The target was a bacterial antitoxin VbhA domain-containing protein.

Target sequence: MGIKNDIEKFASDHKIALRDYQKSNLRNIEREYDGGKIDKDGVVNKVAFELKKEGRLLSSGEMRELKGKLH

Starting minibinder sequence: SAEVERILRLVQDAEPTLKYDPRSGLYYWIYRVVDRRTGVRVIAVLNEDDRLLAALVTRNGRPEIRVAPGVSEADARNAIRIAREWAAR

In silico complex, binder last:
Amino acid sequence: MGIKNDIEKFASDHKIALRDYQKSNLRNIEREYDGGKIDKDGVVNKVAFELKKEGRLLSSGEMRELKGKLH
Amino acid sequence: SAEVERILRLVQDAEPTLKYDPRSGLYYWIYRVVDRRTGVRVIAVLNEDDRLLAALVTRNGRPEIRVAPGVSEADARNAIRIAREWAAR
Repeated sequence: MGIKNDIEKFASDHKIALRDYQKSNLRNIEREYDGGKIDKDGVVNKVAFELKKEGRLLSSGEMRELKGKLH
Repeated sequence: SAEVERILRLVQDAEPTLKYDPRSGLYYWIYRVVDRRTGVRVIAVLNEDDRLLAALVTRNGRPEIRVAPGVSEADARNAIRIAREWAAR
């Protein structure tokens, strides 16, 4: 439905467990995207940084895949 | 090197920007930081594995390039180009 679901499916596909605070941050990212404050590149930036903070470094291929999965 | 270690300490608590570079097809983490003790400004370019590739270090308005040890010639060229592009913004 929205980009939050797209991000959660990406995480599931890559066996990334999202913490509760990260799920809350995804709702905020979705609001910013839906409100036009960020574009798809901005979404990838924020998601990649959320995962980086928890020690999960996405490869360039994974970042491109994430972007391609955002509706 | 001592300068590379200083740069890594400066970026430690900073928030980077993720930049896709269509020329290389890779994403980079870009930090823009200031050493508040010296006034030195740094644009640091790290790869997706969070390793420093190159930095543009500006001292007294004079920019200089620093390449991290062990970085390939191709990776250094890409990182230097990205750092200079970022500085022009």

All structures and binding outcomes described here were computational predictions, not measurements.

The first step introduced G25D and L56I into the binder, and predicted binding was improved. G25, on the second strand, had offered target R64 only a backbone hydrogen bond. Aspartate kept that bond, lay against the arginine and formed a salt bridge with it. Position 56 had no lasting contact with the target before or after, so the charge pair was the likelier cause. Both mutations were carried forward in the reference, the best design so far.

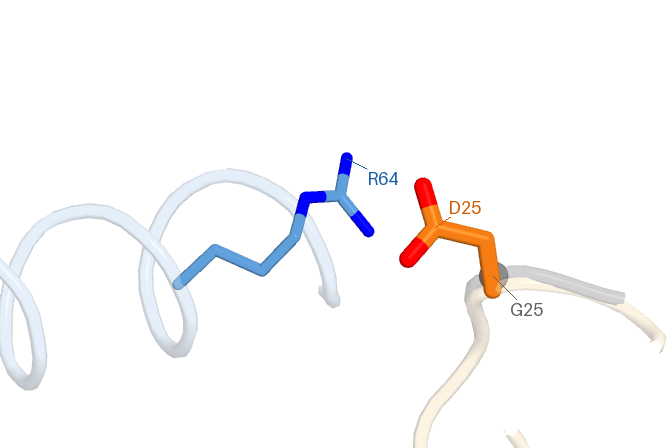
G25D beside target R64, with the old side chain in gray, the new one in orange and the target in blue. In every panel, a dashed line is a polar contact in that particular model; the text goes by what most predictions agree on, which may be fewer bonds.

Step 2 combined L26I and Y27N, and the result was far inferior by the score. Binder Y27 had rested against target S60 and M63, with a backbone hydrogen bond to S60, while L26 only grazed S60. The variant could not be placed reliably, perhaps because asparagine was too small and polar to replace the ring.

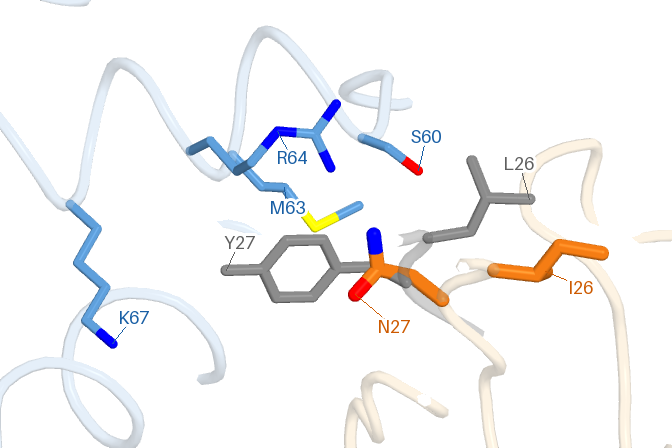
Y27N and L26I with target S60, M63, R64 and K67.

With T17I and Y27E in step 3, predicted binding was greatly reduced, and again no dependable binding mode emerged. Binder T17 had hardly reached target N45, so suspicion fell on the exchange of an aromatic ring for a carboxylate beside the nonpolar target M63.

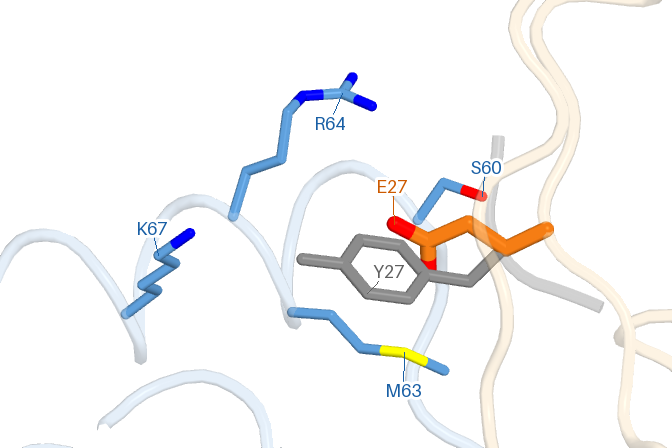
Y27E with target S60, M63, R64 and K67.

Step 4, Q12D with I80V, left predicted binding essentially unchanged. Both positions lay on binder helices and made no sustained contact with the target in either form. Neither mutation was kept.

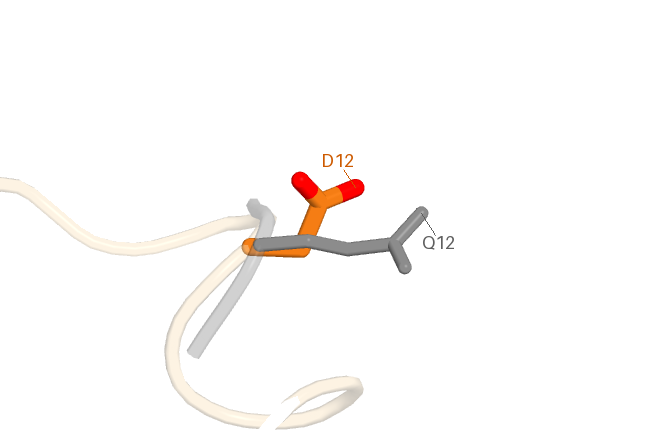
Q12D, with no target residue near enough to be drawn.

L18A and E48H, in step 5, sharply reduced predicted binding. On the binder's first strand, L18 had nestled against target V44, N45 and M63; alanine held only N45, including the backbone hydrogen bond. Histidine at loop position 48 still touched target S59 but lost the glutamate's hydrogen bonds to S60. Elsewhere, binder W29 parted from target F49, while P16 reached target K52 and Y27 reached target V44. Either mutation could have accounted for the decline.

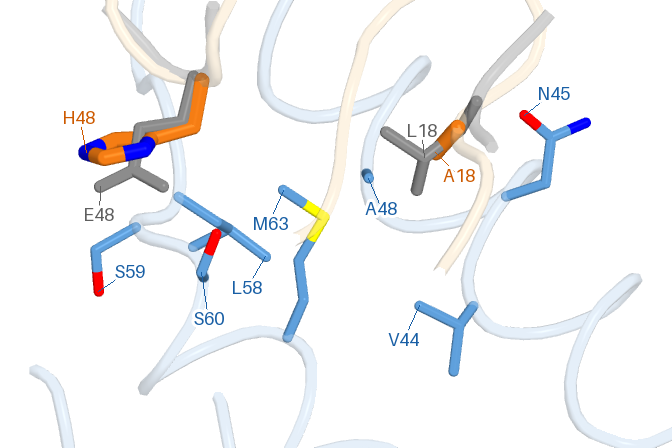
E48H and L18A among target V44, N45, S59, S60 and M63.

Step 6 paired L18H with D49I and was far inferior to the reference by the score. No credible complex was predicted. Binder D49 had merely brushed target L57, so the more plausible problem was a polar imidazole where leucine had met the hydrophobic target V44 and M63.

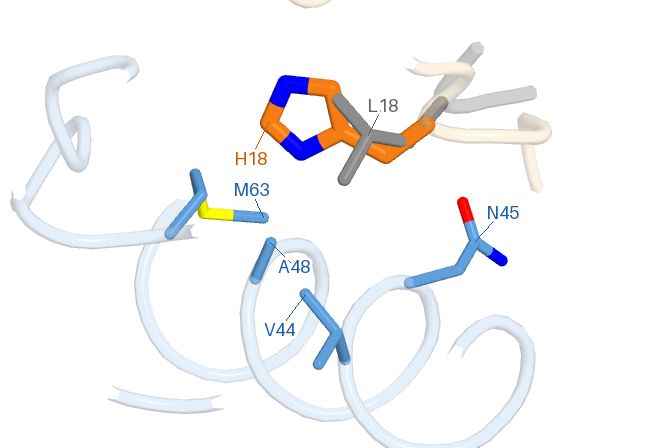
L18H facing target V44, N45, A48 and M63.

In step 7, L18Q and D50E greatly reduced predicted binding, leaving the binder's placement uncertain. Glutamine brought a polar amide to the leucine's nonpolar site. Binder D50 had formed a salt bridge with target K52 and leaned on L57, and the longer glutamate may have fitted poorly despite having the same charge.

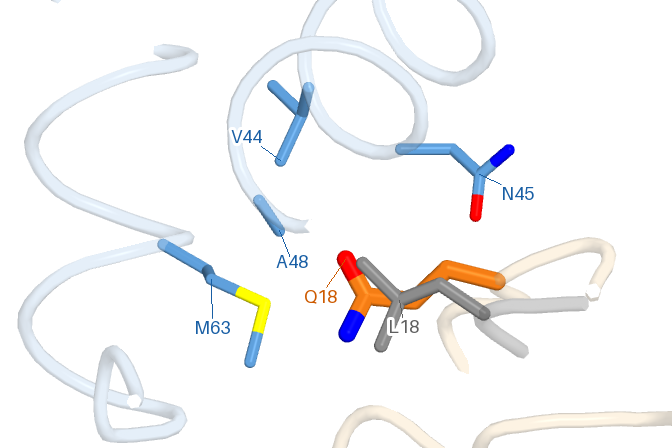
L18Q facing target V44, N45, A48 and M63.

Step 8 brought P16A and D25N, a pair much inferior by the score. The binder's loop proline had sat against target F49, which alanine scarcely reached. Asparagine preserved the backbone hydrogen bond and packing with target R64 but, being neutral, lost the salt bridge. This suggested that the charge mattered, although the missing proline could have contributed as much.

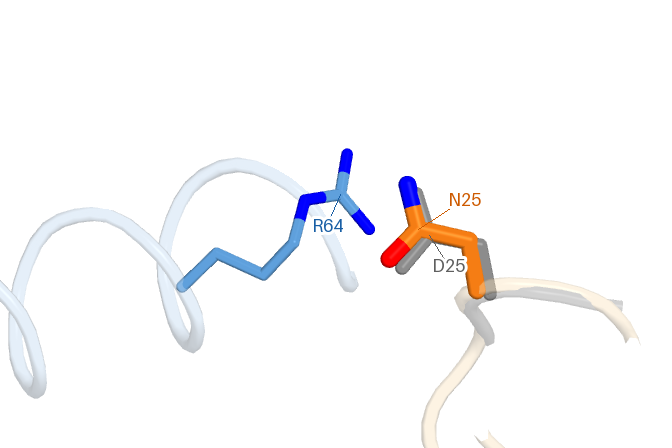
D25N next to target R64.

When D25W and L26H were made in step 9, predicted binding was strongly reduced. Tryptophan retained only the backbone hydrogen bond to target R64. H26 gained a hydrogen bond to target S60, which apparently did not make up for the lost salt bridge and packing.

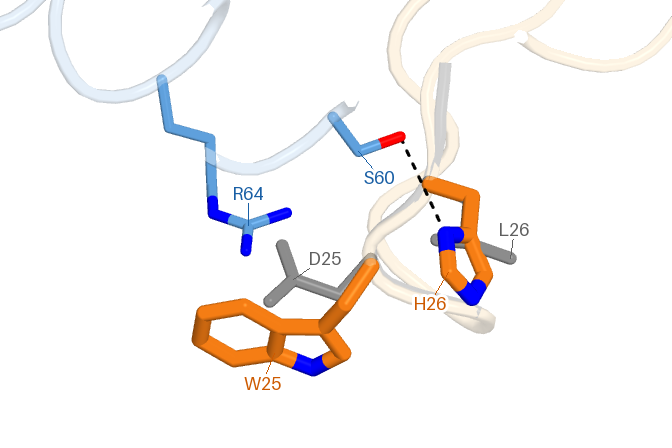
D25W and L26H with target S60 and R64.

Step 10, D25S with Y31Q, proved far inferior by the score and yielded no trustworthy arrangement of the chains. Serine lacked the charge that had paired with target R64, and glutamine replaced a tyrosine that had hydrogen-bonded to target K52. The two effects could not be separated.

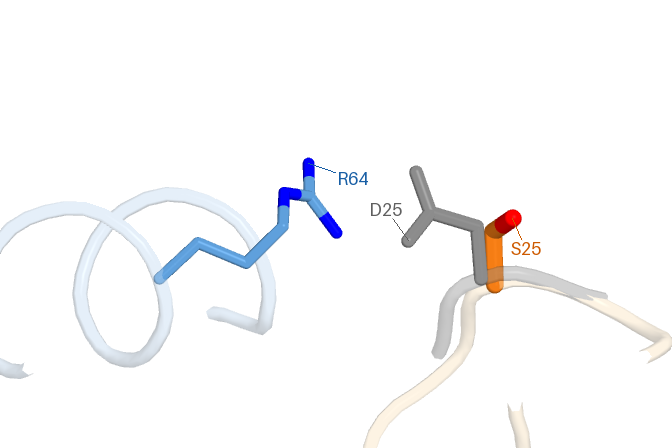
D25S near target R64, with the variant laid onto the reference pose.

Step 11 introduced R23N and E48D, and predicted binding was greatly improved. Aspartate kept the hydrogen bonds to target S60, including the one to its backbone, and the contact with S59. It no longer packed against S60, but binder L26 now did. Position 23 had no steady contact either way. The shorter acid may have let the binder settle more snugly, though these modest contact changes did not fully explain so large a gain. This design became the reference.

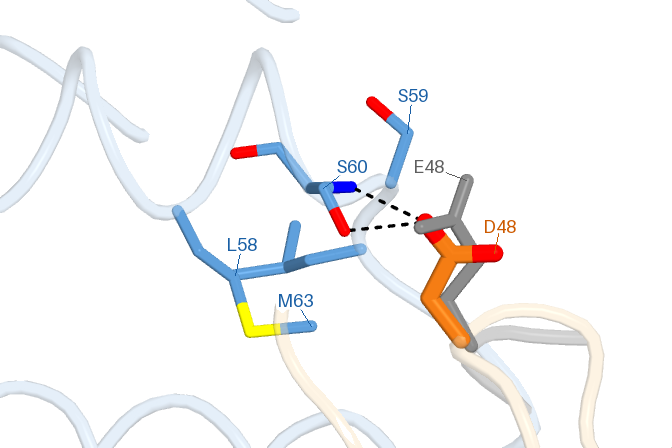
E48D with target L58, S59, S60 and M63.

Against that reference, P16D and D50P in step 12 were far inferior by the score, and no reliable pose was found. The first put a charge where proline had met the ring of target F49. The second removed the acid paired with target K52 and may also have strained the binder loop.

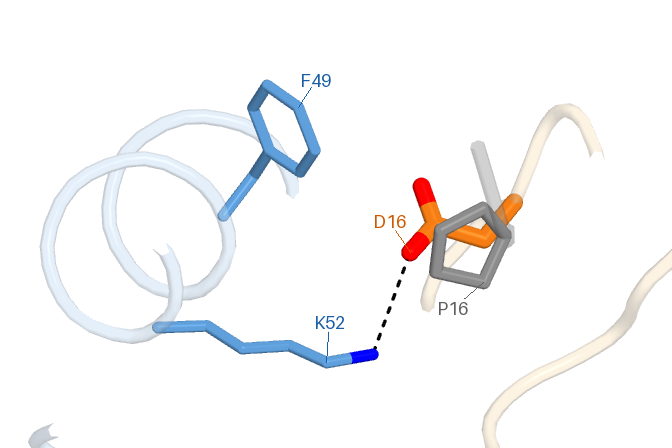
P16D beside target F49 and K52.

In step 13, W29Q and E73R reduced predicted binding by a wide margin. Binder W29 had spread its indole across target A48, F49 and K52, whereas glutamine made just a hydrogen bond to K52. Hydrogen bonds also appeared from binder P16 to target N45, through backbone, and from binder Y31 to target K52. Since position 73 made no lasting contact, the likely lesson was that added polar contacts could not replace broad aromatic packing.

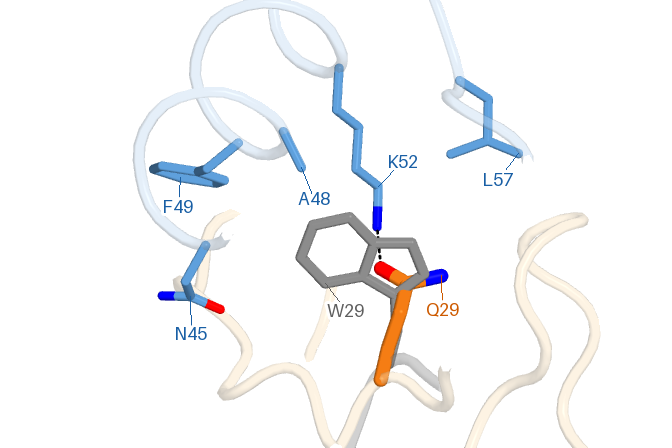
W29Q among target N45, A48, F49, K52 and L57.

Step 14 joined P16D to D25W, and predicted binding was greatly reduced. The variant had no well-defined position on the target. Each mutation had already appeared in an inferior pair, and together they removed both the proline against target F49 and the acid opposite target R64.

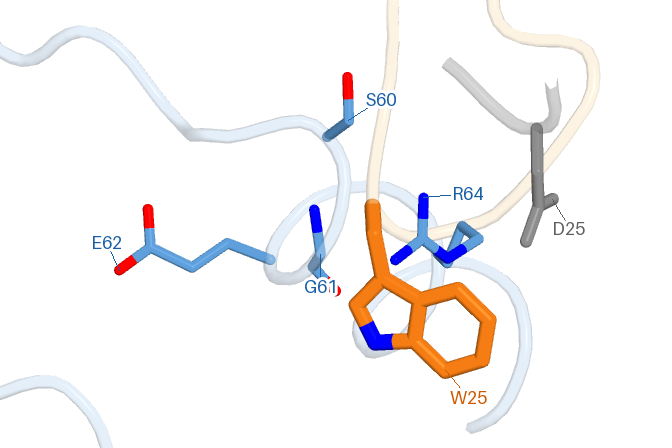
D25W laid onto the reference pose, near target S60, G61, E62 and R64.

Y27A and D49P followed in step 15 and were much inferior by the score, with no convincing complex. In the reference, binder Y27 covered target S60, M63 and R64, a surface that a methyl group could hardly span. Proline at 49 might also have distorted the loop carrying binder D48 and D50.

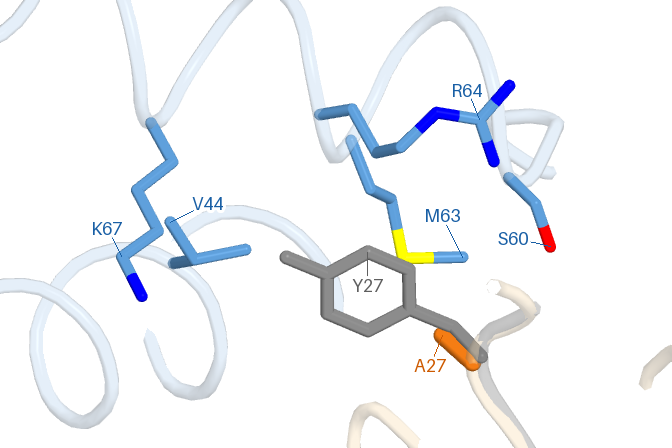
Y27A laid onto the reference pose, with target V44, S60, M63, R64 and K67.

After Y27F and Y31R in step 16, predicted binding was severely reduced and the pose was unresolved. Phenylalanine kept the ring, and the tyrosine's hydrogen bond to target S60 had been a backbone one, so the contacts offered no clear explanation. The hydroxyl may have mattered, or arginine may have been repelled by target K52, which binder Y31 by then only skimmed.

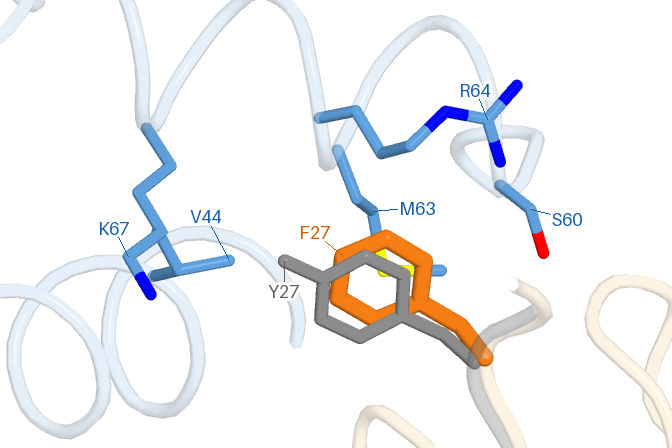
Y27F laid onto the reference pose, with target V44, S60, M63, R64 and K67.

Step 17, Y20E with D25Y, was inferior by the score. Tyrosine at 25 kept only the backbone hydrogen bond to target R64, while E20, on the first strand, took over the salt bridge. Binder W29 gained contact with target M63, and binder L26 lost its packing against target S60. The relocated charge pair may explain why the decline was milder than in other steps that replaced D25.

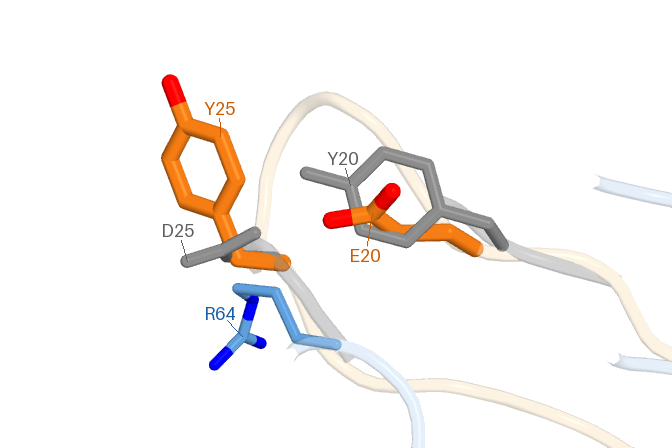
D25Y and Y20E around target R64.

With L18M and D48F in step 18, predicted binding was greatly reduced, and the binder could not be positioned with confidence. Phenylalanine had no side-chain acceptor for the hydrogen bonds to target S60. Methionine remained hydrophobic but may have matched target V44 and M63 less well than the branched leucine.

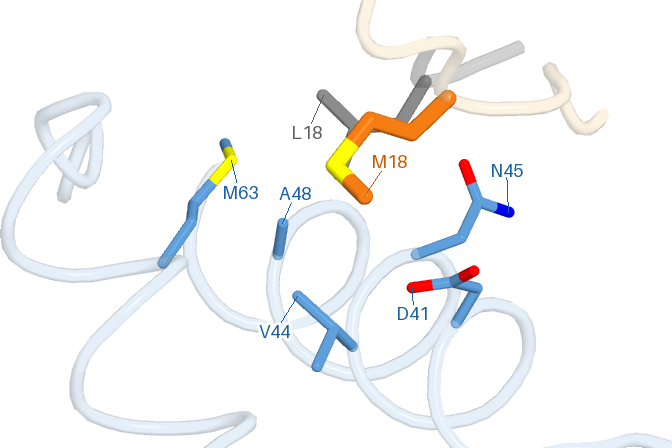
L18M with target D41, V44, N45, A48 and M63.

The best design overall was the reference from step 11, carrying R23N, G25D, E48D and L56I. It was far superior to the starting design by the score, and its interface was predicted with confidence.

Final sequence: SAEVERILRLVQDAEPTLKYDPNSDLYYWIYRVVDRRTGVRVIAVLNDDDRLLAAIVTRNGRPEIRVAPGVSEADARNAIRIAREWAAR

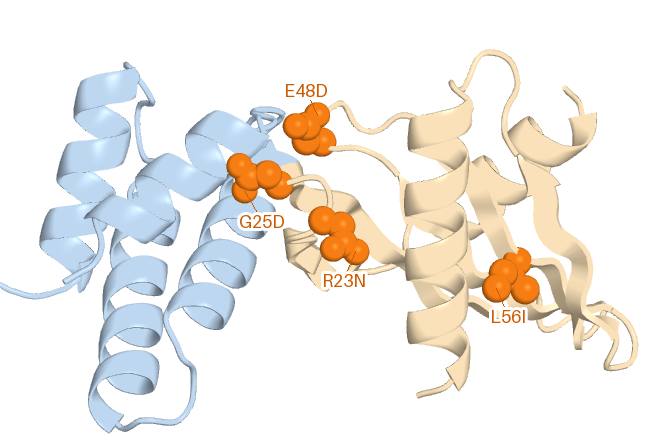
The whole final complex, with the target in pale blue, the binder in pale orange and side chains that differ from the start as orange spheres.

The predictions favored a binder with a hydrophobic center bordered by acids. At the center, leucine at binder position 18 met target V44, N45 and M63, tyrosine at 27 covered target S60, M63 and R64, and tryptophan at 29 lay across target A48, F49 and K52. Binder E15 and P16 added packing against target F49, and binder L26 against target S60. Backbone hydrogen bonds tied binder positions 18, 25 and 27 to target N45, R64 and S60, respectively. Around this center, the preferred acid was aspartate: at 25 to pair with target R64, at 48 to hydrogen-bond with target S60, and at 50 to pair with target K52.

The predictions disfavored designs that put small or polar side chains at binder positions 18, 27 or 29, replaced P16, or removed any of those acids, even when new hydrogen bonds formed. Conservative mutations such as L18M, Y27F and D50E also appeared only in far inferior designs. Because every step changed two residues, each single-position preference remained an inference.